Substitutions in an 84-residue minibinder against a Reichenbachiella sulfur carrier protein

Target, sulfur carrier protein: MKVKLNDREIQIHTENNQLIELMKTNQLYHESGIAVAINEEILPRTIWEQYQVQDNDNILIITATQGG
Binder, starting design: SEEEKKALVERFERRMKAVLAKVVKEEGAELTPEVKDIQERITKVFVKLMKHVVEVEPPELYPQFEENILKTGAQLATTRIRAQ

The predicted pose of the binder on its target:
């Protein structure tokens, strides 16, 4: 399936569509300093583990650290 | 305090609107209904993000979150305006 992560189109496996796995793969999963919005709605951390990414999701992940 | 958090979010909203207006000007874009919609939608979601940050994150992270959210908002606006 295709999704957008911070406005970049990416491909993910339909059978491995857990948000947490997407975050870990992109080195965006930390204990704190992360905010997530999907399709213009905030996704609280308590929901992340159960969220399965859907085709054409628009995912925003903002961290408190600057990118290298 | 709740009053300080509210003031911070209100300041952030003003900063975000100013940043997006600057992007529109720098891209040479007209303020068409489509461009205004881009500005409004980005402002709305990023204000929600900042509200969430001040509710759940430790205060020492607020300045870095604010700067990163503003930077990301500018990048998204540039991309979406160029796609018009």
């Amino acid at each position: 399936m295709k999704v957008k992560l911070n406005d970049r189109e990416i491909q993910i496996h339909t059978e491995n569509n857990q948000l947490i796995e997407l975050m870990k793969t992109n080195q965006l999963y930390h204990e704190s300093g992360i905010a997530v919005a999907i399709n213009e709605e905030i996704l609280p951390r308590t929901i992340w583990e159960q969220y399965q990414v859907q085709d054409n999701d628009n995912i925003l992940i903002i961290t408190a650290t600057q990118g290298g | 305090s709740e009053e300080e958090k509210k003031a911070l979010v209100e300041r952030f909203e003003r900063r975000m609107k100013a940043v997006l207006a600057k992007v529109v000007k720098e891209e040479g874009a007209e303020l068409t209904p489509e461009v205004k919609d881009i500005q409004e939608r980005i402002t709305k979601v990023f204000v929600k993000l900042m509200k969430h940050v001040v509710e759940v994150e430790p205060p020492e992270l607020y300045p870095q979150f604010e700067e990163n959210i503003l930077k990301t908002g500018a990048q998204l606006a540039t991309t979406r305006i160029r796609a018009q």

All structures and binding effects reported here are computed; none has been measured.

The target is a small protein, and proteins of this family carry sulfur at a C-terminal Gly-Gly. The binder is a minibinder that meets it mainly through helices 2 and 3. The site centers on a hydrophobic strand surface, target I34, A35, A37, L60 and I62, with acidic E40 and E41 at one edge and D7 at another. In the starting design, binder L49 (helix 2) lies against target A35, A37 and I42, while binder F65 (helix 3) covers target G33 through A35 and I62 through A64. Binder F46 and L76 reach target L60, and binder I69 and T72 reach target I62. Around this core, binder R41 and K48 form salt bridges with target E40 and E41, and the side chains of binder E57 (loop) and N68 (helix 3) hydrogen-bond to the backbone of target G33 and T63. Each round below is compared with the current lead, the best design up to that point.

1. Round 1 tests L49H/L61A, and the pair is strongly disfavored by the calculation; the starting design remains the current lead. Binder L49 sits in the hydrophobic center of the site, and L61, on helix 3, grazes target G33 and A64. With both changed, the model no longer places either side chain reliably. Histidine is more polar than leucine and alanine is smaller, so a weakened hydrophobic contact is a plausible cause, but the two effects cannot be separated.

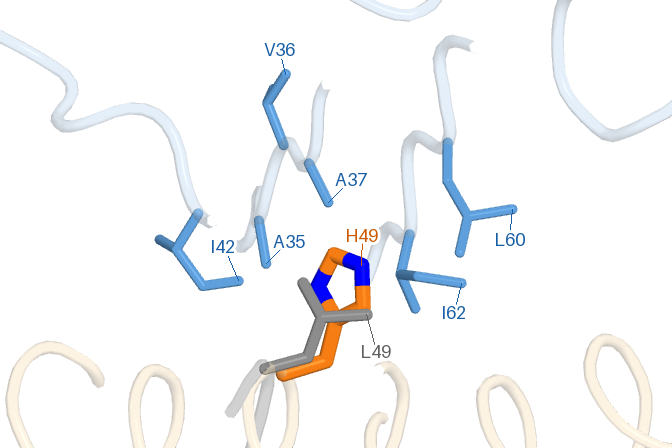
Binder L49H near target A35, V36, A37, I42, L60 and I62, with the old side chain gray, the new one orange and the target blue. Only one of the repeated predictions is pictured each time, with dashes for its possible hydrogen bonds; some don't hold up in repeat predictions, and the text doesn't count them.

2. Round 2 tests E57W/Q64E/N68L, which is far inferior by the score, so the lead stands. Binder W57 lies on target G33 and I34 but gives up the hydrogen bond of E57. Binder L68 touches target I62 and loses the bond N68 made to the T63 backbone, while E64 still meets target A64. Nearby, binder L49 loses target A37, and F65 loses G33 and I34. The likely reason is that the new hydrophobic contacts do not repay the lost hydrogen bonds and disturbed core.

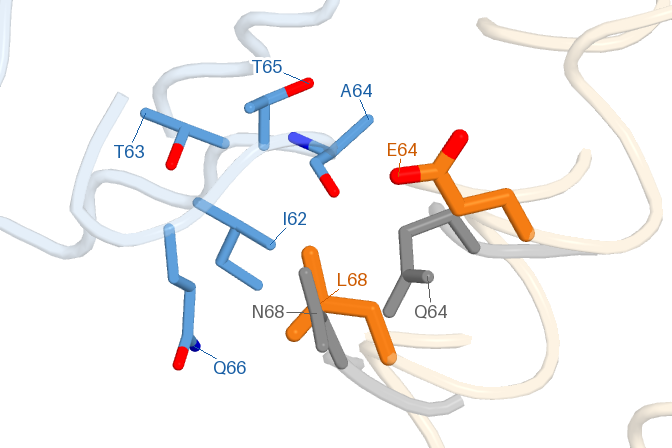
Binder N68L and Q64E near target I62, T63, A64, T65 and Q66.

3. Round 3 tests E4V/E67K. The calculation favors the pair, which becomes the current lead. Position 4 is on helix 1 and position 67 on helix 3, and neither side chain has a lasting contact with the target before or after. The contacts therefore do not explain the gain. One tentative inference is charge: the binder sheds two negative charges and gains a positive one, facing a target with more acidic than basic residues.

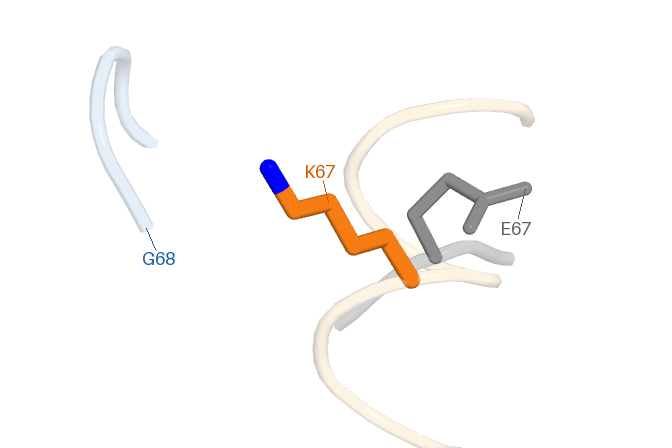
Binder E67K, with target G68 drawn.

4. Round 4 tests E57I/L61A on the new lead, and it is expected to hurt binding badly; the lead is retained. Binder E57 loses its hydrogen bond to the target G33 backbone, and isoleucine finds no lasting contact instead. Binder L61, which now rests on target A64, also loses its contact when cut back to alanine. Two contacts vanish together, and the round cannot say which matters more.

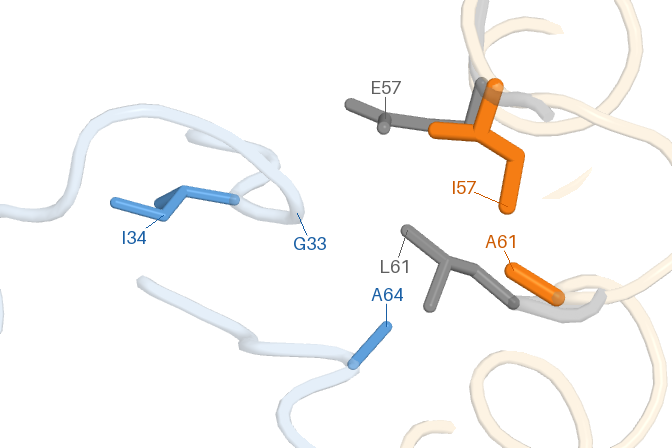
Binder E57I and L61A near target G33, I34 and A64.

5. Round 5 tests L49F/H52M/I69Q, a combination far inferior by the score, and the lead is unchanged. On paper the contacts grow: binder F49 spreads over target A35, V36, A37, I42, L60 and I62, and M52 adds A35 to I42. Binder Q69 still touches target I62, but now with a polar side chain. That mismatch may contribute, though the larger ring at 49 could equally be at fault. More contacts do not mean better predicted binding here.

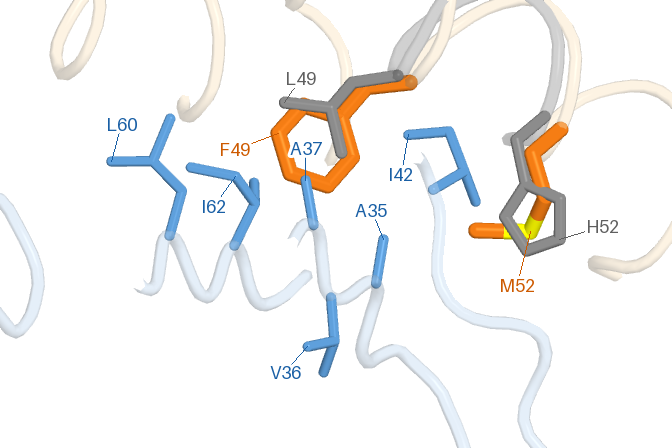
Binder L49F and H52M near target A35, V36, A37, I42, L60 and I62.

6. Round 6 tests L61R/K71M and leaves the prediction essentially level, so the lead is kept. Binder R61 trades its contact with target A64 for a hydrogen bond to S32 and contact with G33. Meanwhile binder E57 loses its hydrogen bond to the G33 backbone. Gain and loss may offset each other. Position 71 has no lasting target contact with either side chain.

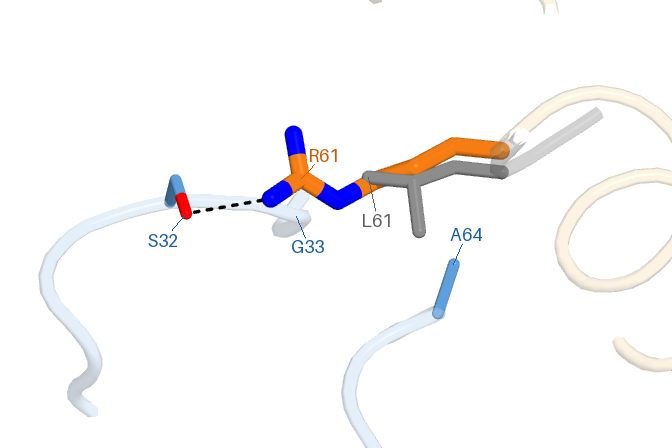
Binder L61R near target S32, G33 and A64.

7. Round 7 tests F46E/F65E/I69Q, which the calculation strongly disfavors; the lead holds. In the lead, binder F46 covers target L60, F65 spans G33, I34 and I62 through A64, and I69 meets I62. None of the three replacements is placed reliably. The probable reason is polarity: two negative charges and an amide replace hydrophobic side chains facing a largely hydrophobic surface.

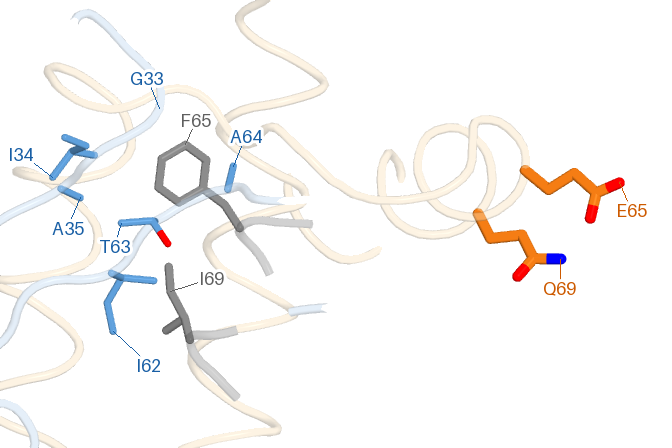
Binder F65E and I69Q, laid onto the earlier design's pose, near target G33, I34, A35, I62, T63 and A64.

8. Round 8 tests F12L/D37E, which is superior by the score and becomes the current lead. Neither position, 12 on helix 1 or 37 on helix 2, touches the target before or after. Elsewhere on helix 2, however, binder R41 gains contact with target E40, V45 with L60, and F46 with I62. These additions fit the improvement, but how the two substitutions lead to them is not evident from the contacts.

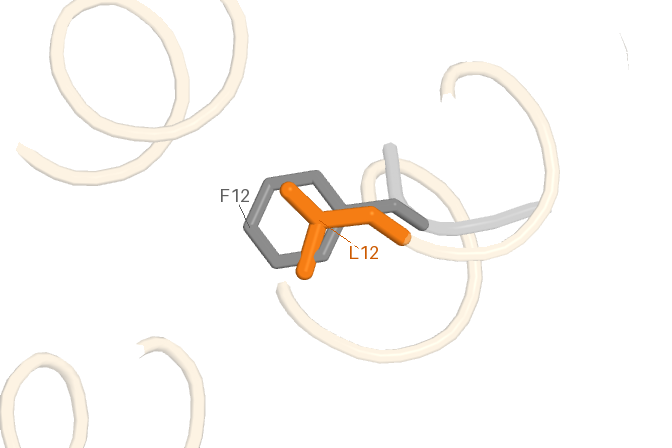
Binder F12L, with no target residue close enough to be drawn.

9. Round 9 tests E2K/I69M/L76F. The set is expected to help and is carried forward as the current lead. Binder F76, near the end of helix 3, keeps target D7 and L60 and adds N6, as might be expected of a larger side chain. Binder M69 stays on target I62, and L49 gains L60. Binder K2 touches nothing on the target. The improvement belongs to the set, not to any one member.

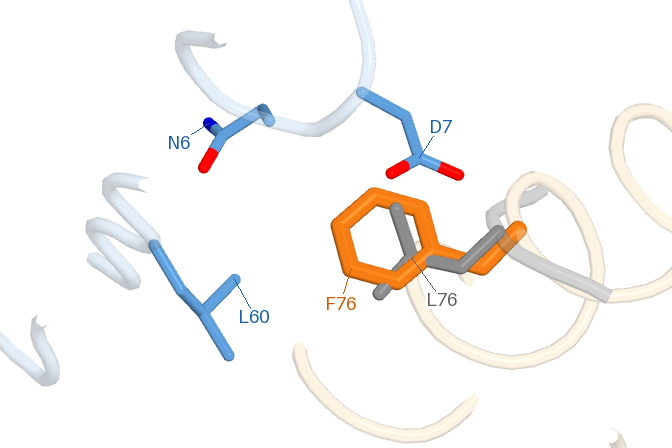
Binder L76F near target N6, D7 and L60.

10. Round 10 tests F46L/L61K, and the score barely moves; the lead is kept. Binder L46 retains target I62 but gives up L60. Binder K61 shifts from target A64 to G33, and L49 picks up V36. Leucine remains hydrophobic, which may be why the change at 46 is tolerated in this pairing.

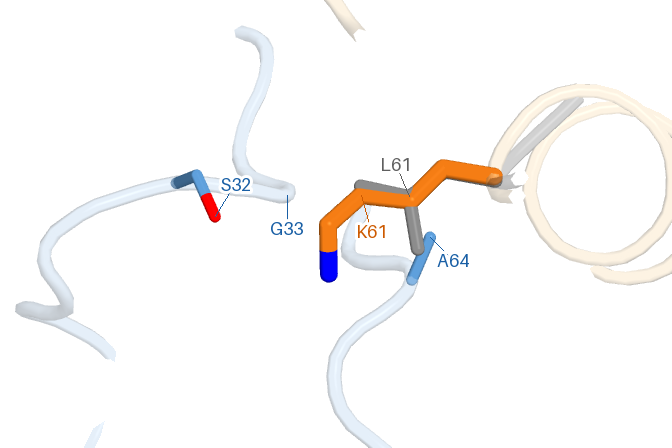
Binder L61K near target S32, G33 and A64.

11. Round 11 tests F46M/N68Q, again with no real change by the calculation, and the lead stays. Binder M46 preserves both target contacts, L60 and I62. Binder Q68 loses the hydrogen bond to the T63 backbone and only grazes target I62, T63 and T65, while F65 lets go of T63. That lost bond carries no visible net cost in this combination.

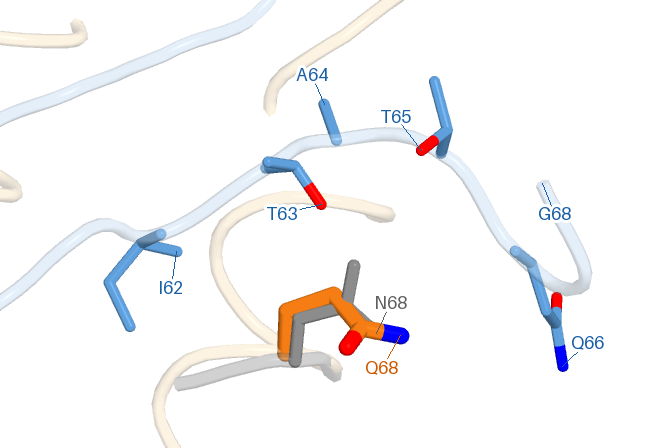
Binder N68Q near target I62, T63, A64, T65, Q66 and G68.

12. Round 12 tests E57K/T72I, which is inferior by the score, leaving the lead in place. Binder K57 hydrogen-bonds to the backbone of target I34 instead of G33, and I72 still rests on I62. With a bond replaced and a contact preserved, the contacts do not account for the decline.

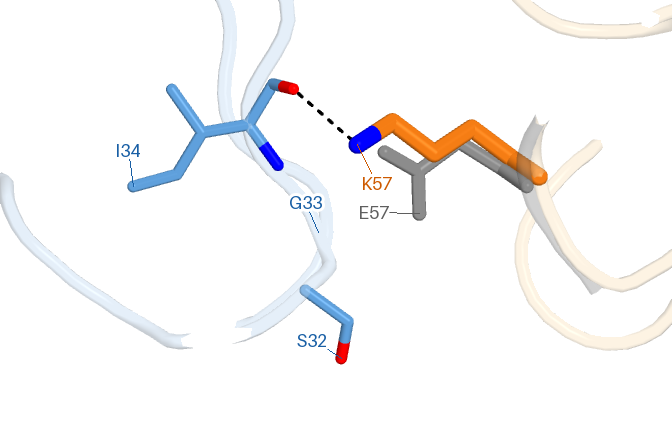
Binder E57K near target S32, G33 and I34.

13. Round 13 tests E57D/F65Y/F76L and comes out about even, so the lead is retained. Binder D57, one carbon shorter than glutamate, only brushes target G33. Binder Y65 keeps every contact of F65 and adds a hydrogen bond to the I34 backbone, while L76 loses target L60. The added bond may balance the losses.

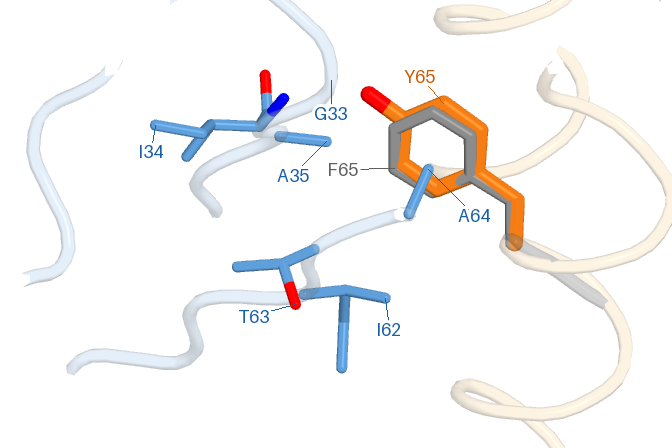
Binder F65Y near target G33, I34, A35, I62, T63 and A64.

14. Round 14 tests V45R/N68V, a pair disfavored by the calculation; the lead is unchanged. Binder R45 keeps target E40 and L60 and adds a hydrogen bond to N58. Binder V68 touches target I62 but, having a nonpolar side chain, cannot replace the bond to the T63 backbone. Binder L49 also exchanges target A37 and L60 for I62, and F65 loses T63. The losses plausibly outweigh the new bond.

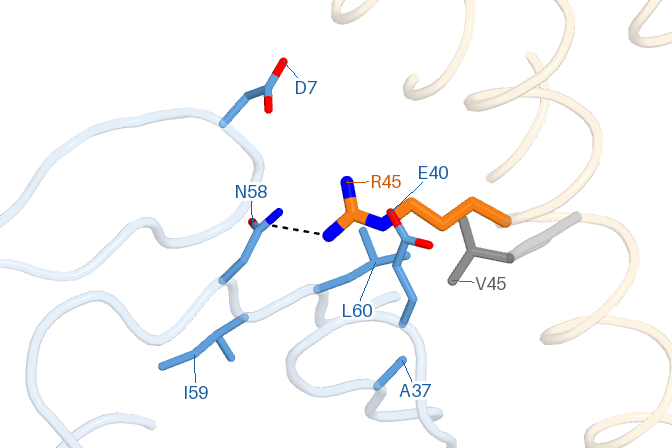
Binder V45R near target D7, A37, E40, N58, I59 and L60.

15. Round 15 tests R41K/H52L, which is expected to hurt, and the lead remains. Binder K41 keeps the positive charge but only skims target E40, so the salt bridge is lost. Binder L52 still covers target I42, and L49 gains V36. The weakened charge pairing is the likelier cause, though position 52 changes too.

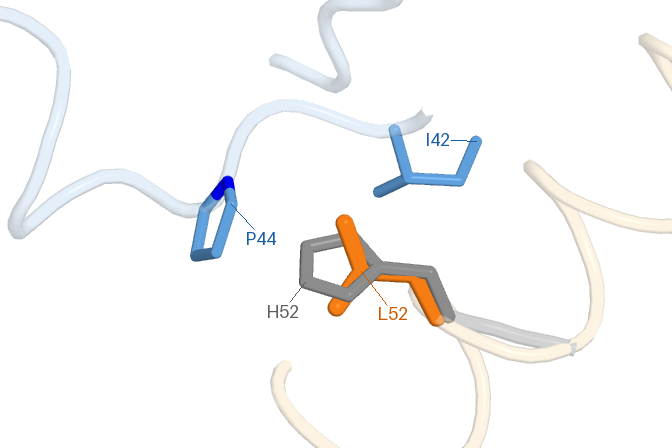
Binder H52L near target I42 and P44.

16. Round 16 tests V53I/E57G and is a near tie by the score; the lead stays. Binder I53, larger than valine, turns a glancing touch on target A35 into a firmer one. Binder G57 has no side chain to bond with the G33 backbone. The two effects may cancel.

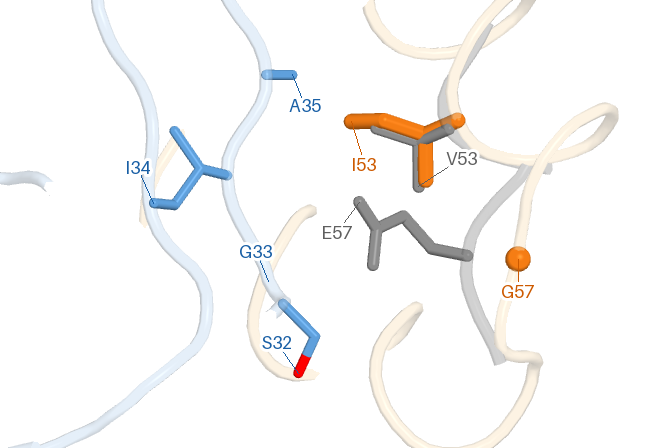
Binder E57G and V53I near target S32, G33, I34 and A35.

17. Round 17 tests L49M/F65T, with little predicted difference, and the lead is kept. Binder M49 holds all of leucine's target contacts and adds V36 and I62. Binder T65, much smaller than phenylalanine, only brushes I62 and A64. Broader contact at 49 may compensate for the loss at 65.

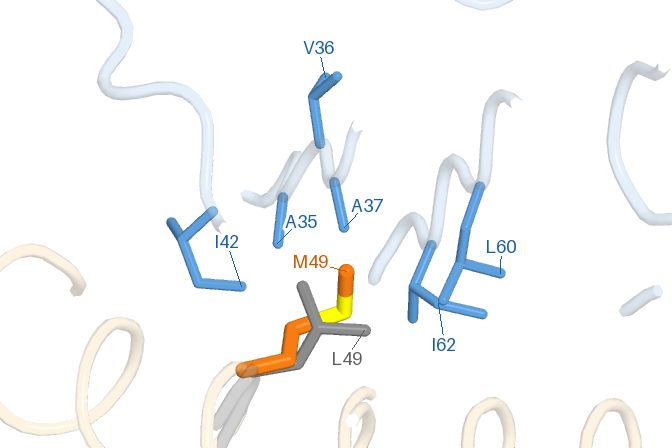
Binder L49M near target A35, V36, A37, I42, L60 and I62.

18. Round 18 tests K48R/F76Y, which is inferior by the score, so the lead is not replaced. Binder R48 retains the hydrogen bond to the E40 backbone, the salt bridge with E41 and the contact with I42. Binder Y76 retains target N6, D7 and L60. The contacts give no reason for the decline.

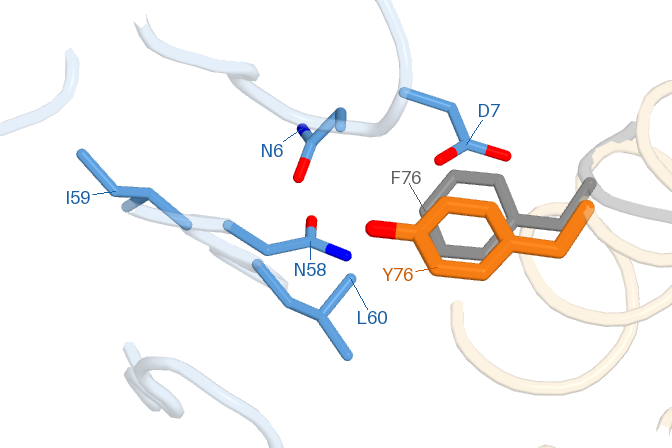
Binder F76Y near target N6, D7, N58, I59 and L60.

The best design overall is the lead from round 9, carrying E2K/E4V/F12L/D37E/E67K/I69M/L76F. It is predicted to be far superior to the starting design, and its interface also includes a salt bridge between binder R80 and target D7.

Best design: SKEVKKALVERLERRMKAVLAKVVKEEGAELTPEVKEIQERITKVFVKLMKHVVEVEPPELYPQFEKNMLKTGAQFATTRIRAQ

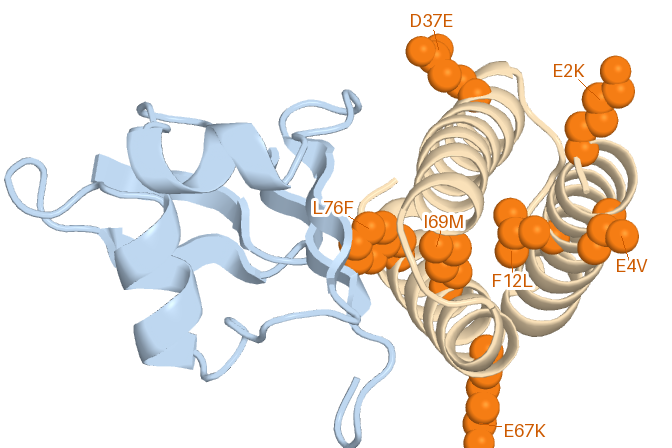
The whole final complex, with the target pale blue, the binder pale orange and the side chains that differ from the start as orange spheres.

What this target wants from a binder

Every round changes at least two positions, so these lessons are tendencies. The predictions favor a hydrophobic core on helices 2 and 3 against target A35, A37, L60 and I62. Position 49 suits leucine, with methionine tolerated; histidine and phenylalanine appear only in sets that score far worse. Position 46 accepts phenylalanine, leucine or methionine, and position 69 isoleucine or methionine, whereas glutamate at 46 and glutamine at 69 occur only in strongly disfavored sets. At 65, phenylalanine and tyrosine give the fullest contact; threonine is tolerated beside L49M, and glutamate falls in a failing set. Phenylalanine at 76 belongs to the best design, though leucine there is part of a near tie.

At the acidic edge, the predictions favor arginine at 41 and lysine at 48, facing target E40 and E41. Position 68 prefers a polar side chain: asparagine is best supported, glutamine is tolerated, and leucine and valine come with declines. The hydrogen bond from E57 looks helpful but dispensable, since aspartate and glycine leave the score level, while tryptophan, isoleucine and lysine appear in worse sets. At 61, leucine, arginine and lysine are acceptable, but alanine is best avoided. Finally, substitutions away from the interface can matter: two of the three improvements involve no direct target contact at the changed positions.